The target is a BLUF domain-containing protein from an unclassified member of the Bacteroidota. BLUF domains are known as flavin-based sensors of blue light.

Target sequence: MIHLVYTSTAVDKMDDDALDQILREAHERNERRNVTGMLLYRDGTFLQVLEGDDEDVLHVYDLIKGDERHRGLVNVLQEPIGERSFSDWKMSFRRVEDADLKAAPEGYSRFMENGFDGDAFEDEPNHALEILSYFREE

The starting design is a helical minibinder of 72 residues: KKRKKKIIRILKRLQIAIAFNQKGEEIDEEKVFIKADYFMKNPDDFKEFAKQAKDNPIFNFLKKILKKVIKQ

Co-folded model of the target and the binder:
């Protein structure tokens, strides 16, 4: 089992309706392959964590590479993990502005509500969780 | 700890990828990783590199994060 973190740039800046469409598509696609994780968006930049079996994560990543709604996709972290950090989380998350956390769409991550202090995290949080916590602070 | 250095390296990879992407330059994951390792050893050169993305909000947000991580 691995996690993979990537960043990319939206071709056009995304409004809430466009983000909701992306999240619905990602949720349906990734659920079939037991791929979980979190997607962040801010000011035209995507940051995503994918978790699952090696083959399934890499397959989903290949599909994401072909999505014309973004460009400049770069894998910045890929490493083995012992267990999932987002097992209760659907592949449905958006961070637009700090004020929008209260009105998060379906599939809102337990991480964004609880942070590192919540019950949703392991004793030793992985590098993906640490990166995501810094997005939360700003 | 070694964990702190790894987080700094990953954050630099993100900044480098965003800067190349904003400029429309060719993006090569190997190049991003090599540059991140170089800038870990050469912080003044990273400061010069960072000027090319000074107006990008996500780049500047990552810069704030890096300052916090380095201070820990």
């Amino acid at each position: 089992m691995i996690h993979l973190v990537y960043t990319s740039t939206a071709v056009d800046k995304m409004d809430d309706d466009a983000l909701d469409q992306i999240l619905r598509e990602a949720h349906e696609r990734n659920e079939r392959r037991n791929v979980t994780g979190m997607l962040l968006y801010r000011d035209g930049t995507f940051l995503q964590v994918l978790e699952g079996d090696d083959e399934d994560v890499l397959h989903v990543y290949d599909l994401i590479k072909g999505d014309e709604r973004h460009r400049g996709l770069v894998n910045v972290l890929q490493e083995p993990i012992g267990e999932r950090s987002f097992s209760d989380w659907k592949m449905s998350f958006r961070r637009v502005e700090d004020a929008d956390l209260k009105a998060a769409p379906e599939g809102y991550s337990r991480f964004m509500e609880n942070g590192f202090d919540g019950d949703a995290f392991e004793d030793e949080p992985n590098h993906a969780l640490e990166i995501l916590s810094y997005f939360r602070e700003e | 700890k070694k964990r702190k250095k790894k987080i700094i390296r990953i954050l630099k990879r993100l900044q480098i990828a965003i800067a190349f992407n904003q400029k429309g330059e060719e993006i090569d994951e190997e190049k991003v990783f090599i540059k991140a390792d170089y800038f870990m050893k050469n912080p003044d050169d990273f400061k010069e590199f960072a000027k090319q993305a000074k107006d990008n909000p996500i780049f500047n947000f990552l810069k704030k994060i890096l300052k916090k991580v380095i201070k820990q």

The site on the target combines strand residues, including T7, T45 and the stretch from V74 to E79, with a helix bearing H127, E130, I131, Y134 and F135. Every structure here, like every gain, loss or tie, is a computational estimate rather than a measurement. Each design is made from the current lead, the best so far, and compared with it.

## Design 1: F61V

Q: F61, in binder helix 4, rests against target Y134 and F135. Is F61V worth keeping for binding purposes?

A: Yes, predicted binding improves, and this becomes the current lead. V61 meets target F135 and E138, while binder Q72 gains a hydrogen bond to target Y134. A smaller side chain may let the helix settle more comfortably.

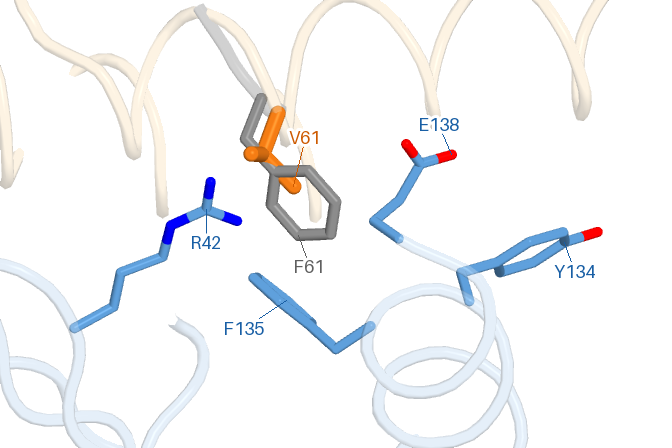
F61V beside target R42, Y134, F135 and E138, with the old side chain gray, the new one orange and target residues blue. These views use one predicted model apiece and draw its polar contacts as dashes; some don't hold up in repeat predictions, and the text doesn't count them.

## Design 2: R13K

Q: R13, in binder helix 1, lies against target V76 and hydrogen-bonds to its backbone. Does R13K disrupt association?

A: Yes, severely in the prediction, and the replacement is dropped. No reliable binding arrangement emerges. Lysine preserves the charge, so arginine's reach and hydrogen-bonding geometry are probably what count.

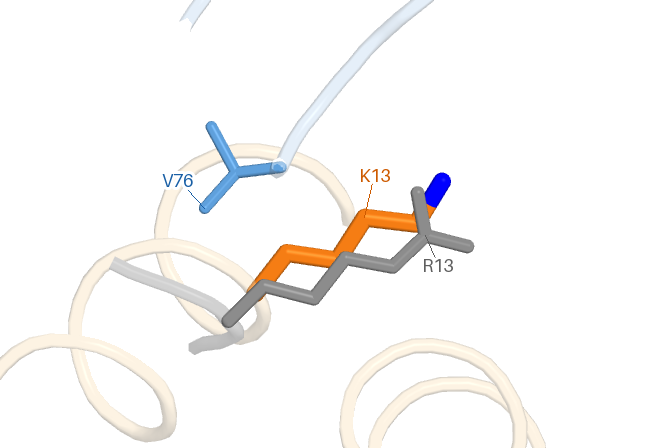
R13K beside target V76.

## Design 3: L14F, E29G, K64V

Q: Binder L14 (helix 1) touches target T7 and V76, E29 (helix 2) hydrogen-bonds to target Y61 and the N75 backbone, and K64 (helix 4) grazes target E138. Does the L14F, E29G, K64V variant bind less or more avidly?

A: Far less avidly, as modelled, with no dependable placement, so the current lead stays. Phenylalanine may crowd the strands, and glycine gives up side-chain hydrogen bonds, but the three effects cannot be separated.

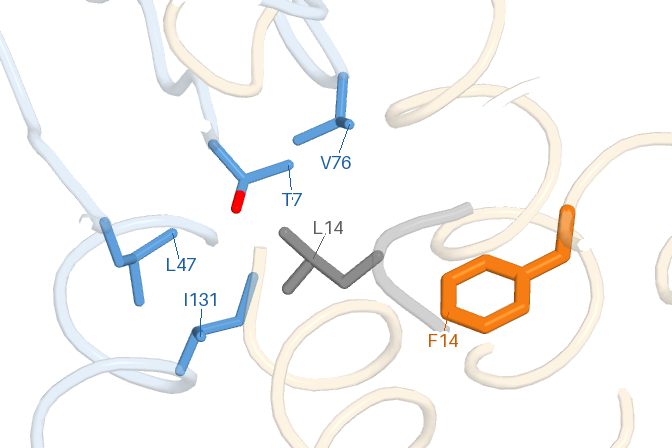
L14F laid onto the earlier design's pose, with target T7, L47, V76 and I131.

## Design 4: I58V, I65K

Q: In binder helix 4, I58 contacts target R42 and T45, and I65 contacts target Y134, F135 and E138. Are I58V and I65K worth adopting?

A: Yes, computed binding improves, and both carry forward. V58 keeps its partners and adds target F135, which binder V61 and L62 release. K65 lies along target Y134 and forms a salt bridge with E137. Lysine's nonpolar stem and charged tip seem suited to a ring beside an acid, though either replacement could drive the gain.

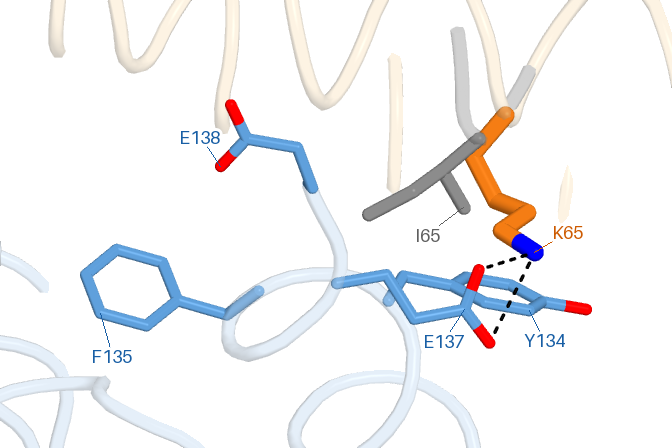
I65K beside target Y134, F135, E137 and E138.

## Design 5: E29K

Q: Binder E29 sits against target V74 and N75, hydrogen-bonding to Y61 and the N75 backbone. Does E29K interfere with association?

A: Yes, predicted association suffers badly, and E29 stays. The variant finds no convincing position on the target. Lysine's side chain cannot accept hydrogen bonds, which this spot may require, and its positive charge may also be unwelcome.

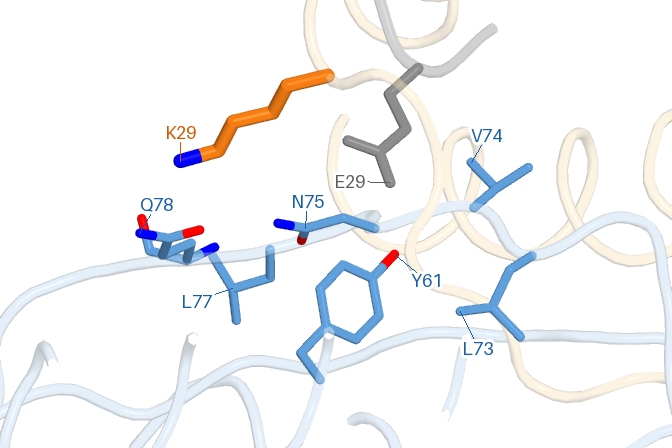
E29K laid onto the earlier design's pose, with target Y61, L73, V74, N75, L77 and Q78.

## Design 6: F33Y

Q: F33, in binder helix 2, leans on target V76. Does the F33Y variant bind less or more avidly than the current lead?

A: More avidly, by prediction, so it takes over. Y33 still touches target V76 and now hydrogen-bonds to the backbone of N75 and V76, while binder N21 gains a hydrogen bond to target T9. The added hydroxyl probably satisfies exposed backbone groups without sacrificing the ring's packing.

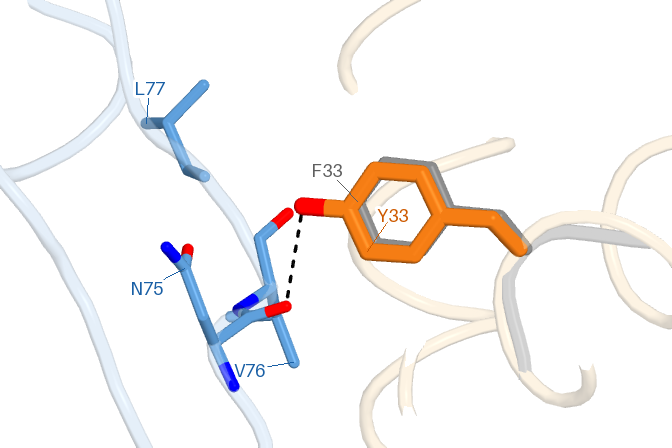
F33Y beside target N75, V76 and L77.

## Design 7: K6V, I27T, K65F

Q: Binder K6 (helix 1) pairs with target E79 and touches H127, I27 (a loop) brushes target V74, and K65 engages target Y134 and E137. Would K6V, I27T and K65F be worth keeping?

A: No, modelled binding declines steeply. The binder shifts: V6 has no lasting contact, T27 only skims target G72 and V74, and F65 lands on target F86. Losing the lysines' salt bridges plausibly unmoors it, although no single replacement can be blamed.

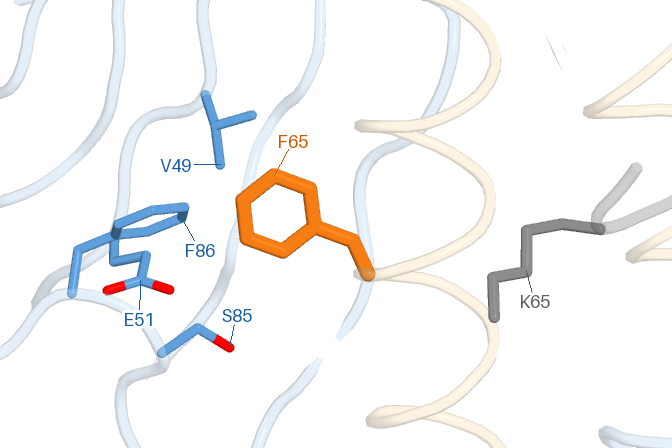
K65F with the old binder laid onto the new pose, near target V49, E51, S85 and F86.

## Design 8: R3H, I10T, E29Q

Q: In binder helix 1, R3 touches target E124 and pairs with E130, while I10 contacts target L77, H127 and I131. Binder E29 bonds to target Y61 and N75. Do R3H, I10T and E29Q disrupt association?

A: No, they are predicted to promote it, and all three join the current lead. H3 hydrogen-bonds to target H127 and E130, T10 touches target V76 and I131, and Q29 meets target N75 without the earlier hydrogen bonds. Binder K6, I7 and L11 gain contacts, suggesting that shorter side chains let helix 1 nestle closer, but the credit belongs to the set.

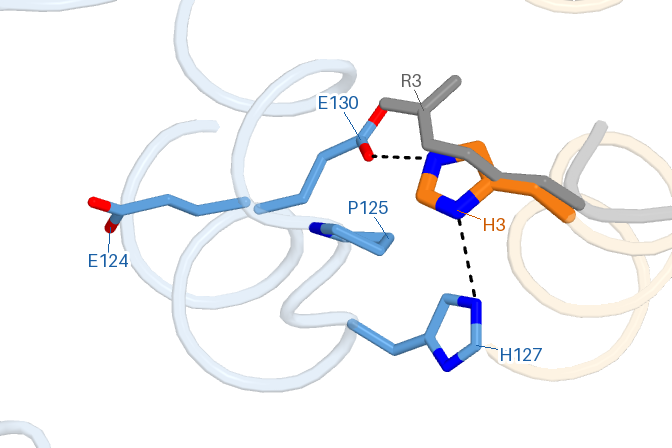
R3H beside target E124, P125, H127 and E130.

## Design 9: V61I, L66Y

Q: In binder helix 4, V61 touches target R42 and E138, while L66 has no regular target partner. With V61I and L66Y, is binding weaker or stronger?

A: Weaker, as computed, so neither is kept. I61 retains only target R42, and Y66 still lacks a partner. Position 61 may prefer a small side chain, consistent with F61V, but tyrosine could instead be disturbing the binder's own packing.

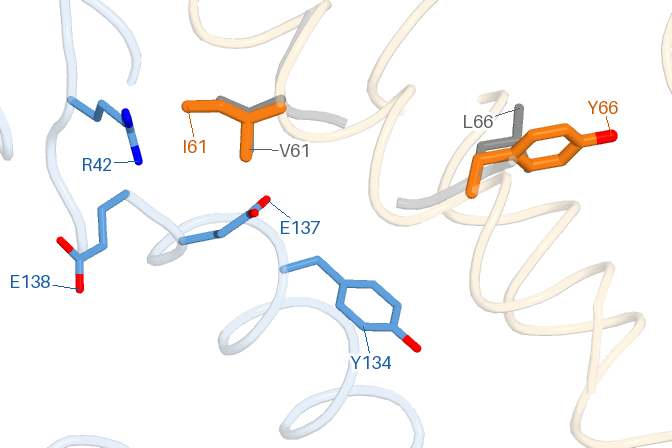
V61I and L66Y with target R42, Y134, E137 and E138.

## Design 10: R13I, Y33V, K65Y

Q: Binder R13 and Y33 hydrogen-bond to the target backbone around V76, and binder K65 pairs with target E137. Do R13I, Y33V and K65Y earn a place?

A: No, predicted binding falls sharply, and the binder changes position. I13 touches target V76 without a hydrogen bond, V33 loses steady contact, and Y65 moves to the target's H3, V49, S85 and F86. Removing several polar anchors at once probably costs the binder its alignment.

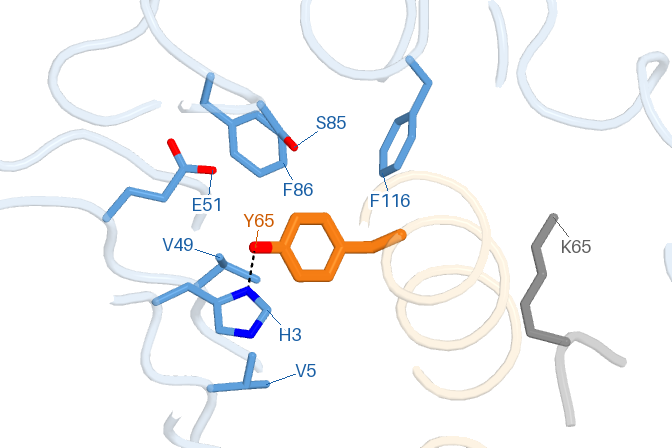
K65Y with the old binder laid onto the new pose, near target H3, V49, S85 and F86.

## Design 11: H3N, L11Q

Q: In binder helix 1, H3 hydrogen-bonds to target H127 and E130, and L11 covers target I131 and Y134. Do H3N and L11Q upset association?

A: Yes, modelled association is far poorer, with no trustworthy pose, and both are discarded. Glutamine may suit the nonpolar patch poorly, asparagine may miss histidine's partners, or both.

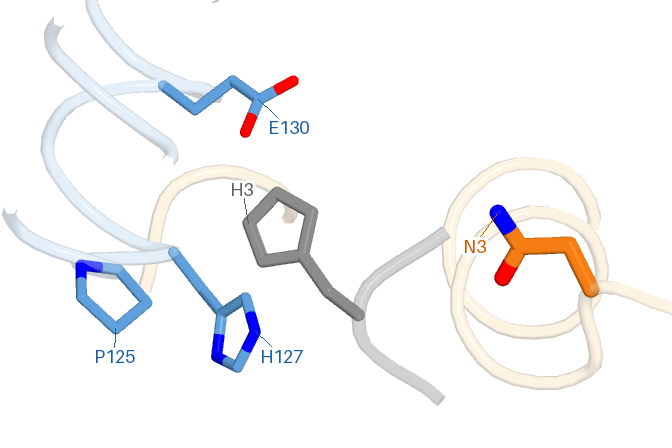
H3N laid onto the earlier design's pose, with target P125, H127 and E130.

## Design 12: K1S, Q29D, K35M

Q: Binder Q29 touches target N75, while K1 at the binder's tip and K35 in helix 2 make no lasting target contact. Does the K1S, Q29D, K35M variant bind less or more avidly?

A: More avidly in the prediction, making it the current lead. D29 restores a hydrogen bond to the target N75 backbone, and binder Y33 gains one to the target L77 backbone. S1 and M35 stay off the interface, so the short carboxylate is a tempting explanation, though it is not tested alone.

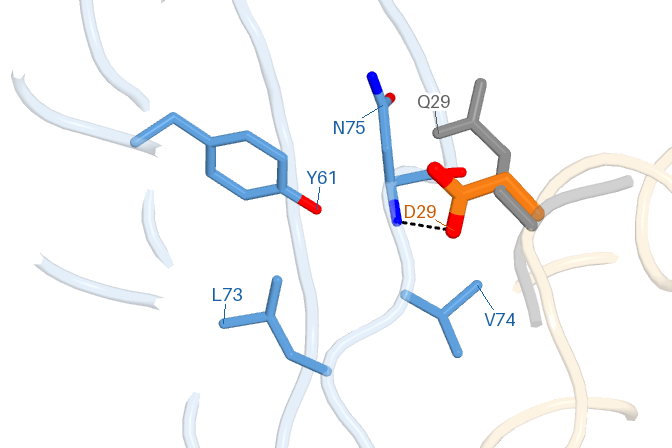
Q29D beside target Y61, L73, V74 and N75.

## Design 13: E25I, E30K

Q: Neither binder E25, in a loop, nor E30, in helix 2, consistently touches the target. Are E25I and E30K worth keeping?

A: Not especially; predicted binding barely changes, and the current lead stands. The new side chains also stay clear of the target, which probably explains why even a charge reversal matters so little.

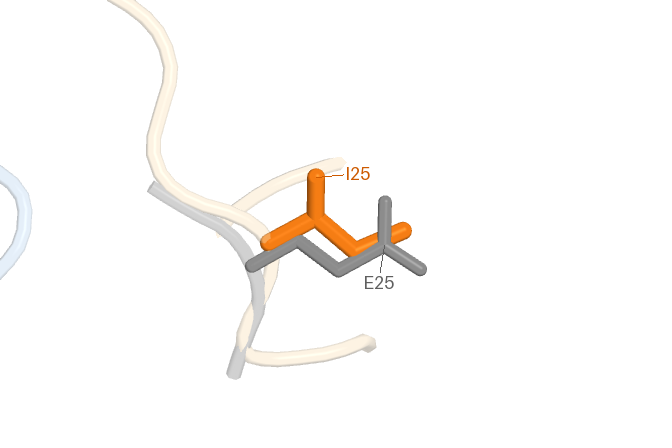
E25I, with no target residue close enough to draw.

## Design 14: Q52L

Q: Q52, in binder helix 3, has no steady partner on the target. Does Q52L disrupt association?

A: No, computed association is essentially unaffected, and Q52 is retained. Leucine finds no partner either, so its extra hydrophobic surface presumably has nothing on the target to cover.

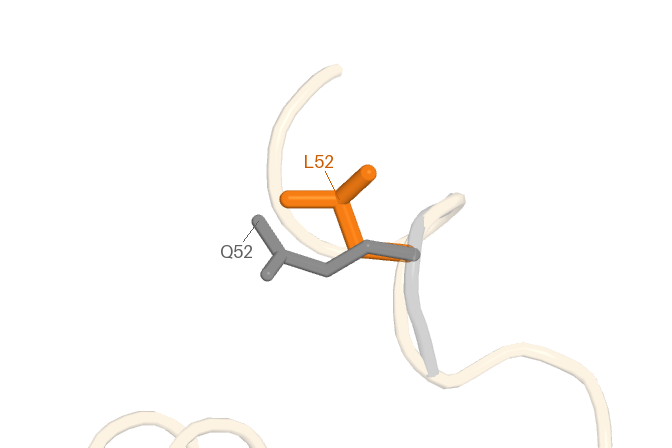
Q52L, with no target residue near enough to show.

## Design 15: T10M

Q: Binder T10 sits against target V76 and I131. Does the T10M variant hold the target less or more tightly?

A: Less tightly, as modelled, so T10 stays. M10 reaches target L77, H127 and I131, as isoleucine does in earlier designs, while binder K6 loses its contact with L77. A larger residue here may gain contacts at its neighbor's expense.

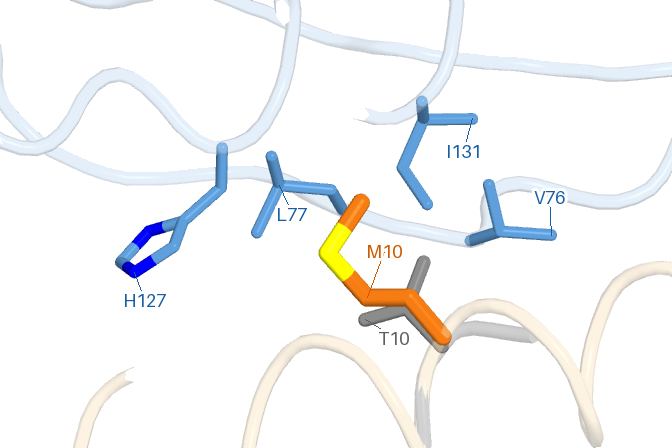
T10M beside target V76, L77, H127 and I131.

## Design 16: L14E

Q: Binder L14 nestles among target T7, L47 and V76. Would L14E be worth adopting?

A: No, predicted binding declines drastically, and no credible arrangement is found. Burying a charge on this largely nonpolar patch probably strips away its water without offering a compensating partner.

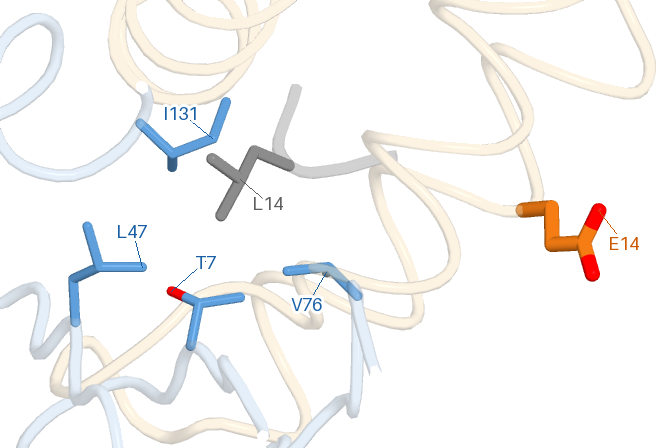
L14E laid onto the earlier design's pose, with target T7, L47, V76 and I131.

## What this target wants

The best overall is design 12, predicted to bind far better than the start and with a confidently modelled interface. It carries K1S, R3H, I10T, E29D, F33Y, K35M, I58V, F61V and I65K.

Final sequence: SKHKKKIIRTLKRLQIAIAFNQKGEEIDDEKVYIMADYFMKNPDDFKEFAKQAKDNPVFNVLKKKLKKVIKQ

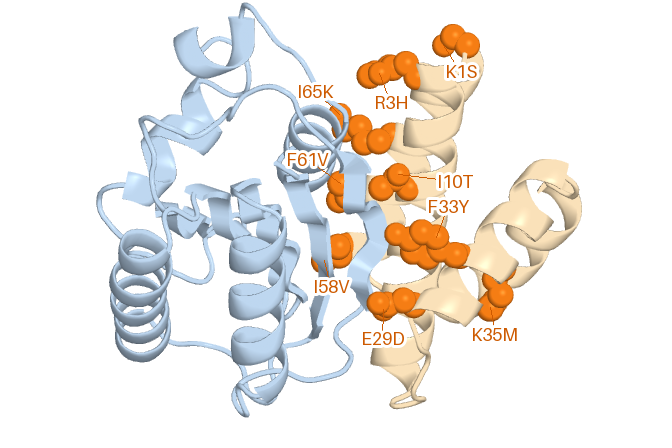
The whole final complex, with the target pale blue, the binder pale orange and side chains that differ from the start as orange spheres.

The predictions favor a nonpolar center on binder helix 1, with L14 on target T7, L47 and V76, I7 and L11 against the target helix, and a compact residue such as threonine at 10. Alongside it, they favor hydrogen bonds to the target backbone from N75 to L77, supplied by arginine at binder position 13, tyrosine at 33 and an acceptor such as aspartate at 29.

Toward the edges, the favored designs pair binder H3 with target H127 and E130, and binder K6 and K65 with target E79 and E137, respectively. Small valines occupy binder positions 58 and 61. Of these choices, only V61 is tested alone.

The predictions argue against a negative charge at binder position 14, lysine at 13 or 29, extra bulk at 10 or 61, and trading several polar anchors for hydrophobic side chains. Replacements away from the interface, at 25, 30 and 52, are expected to offer little.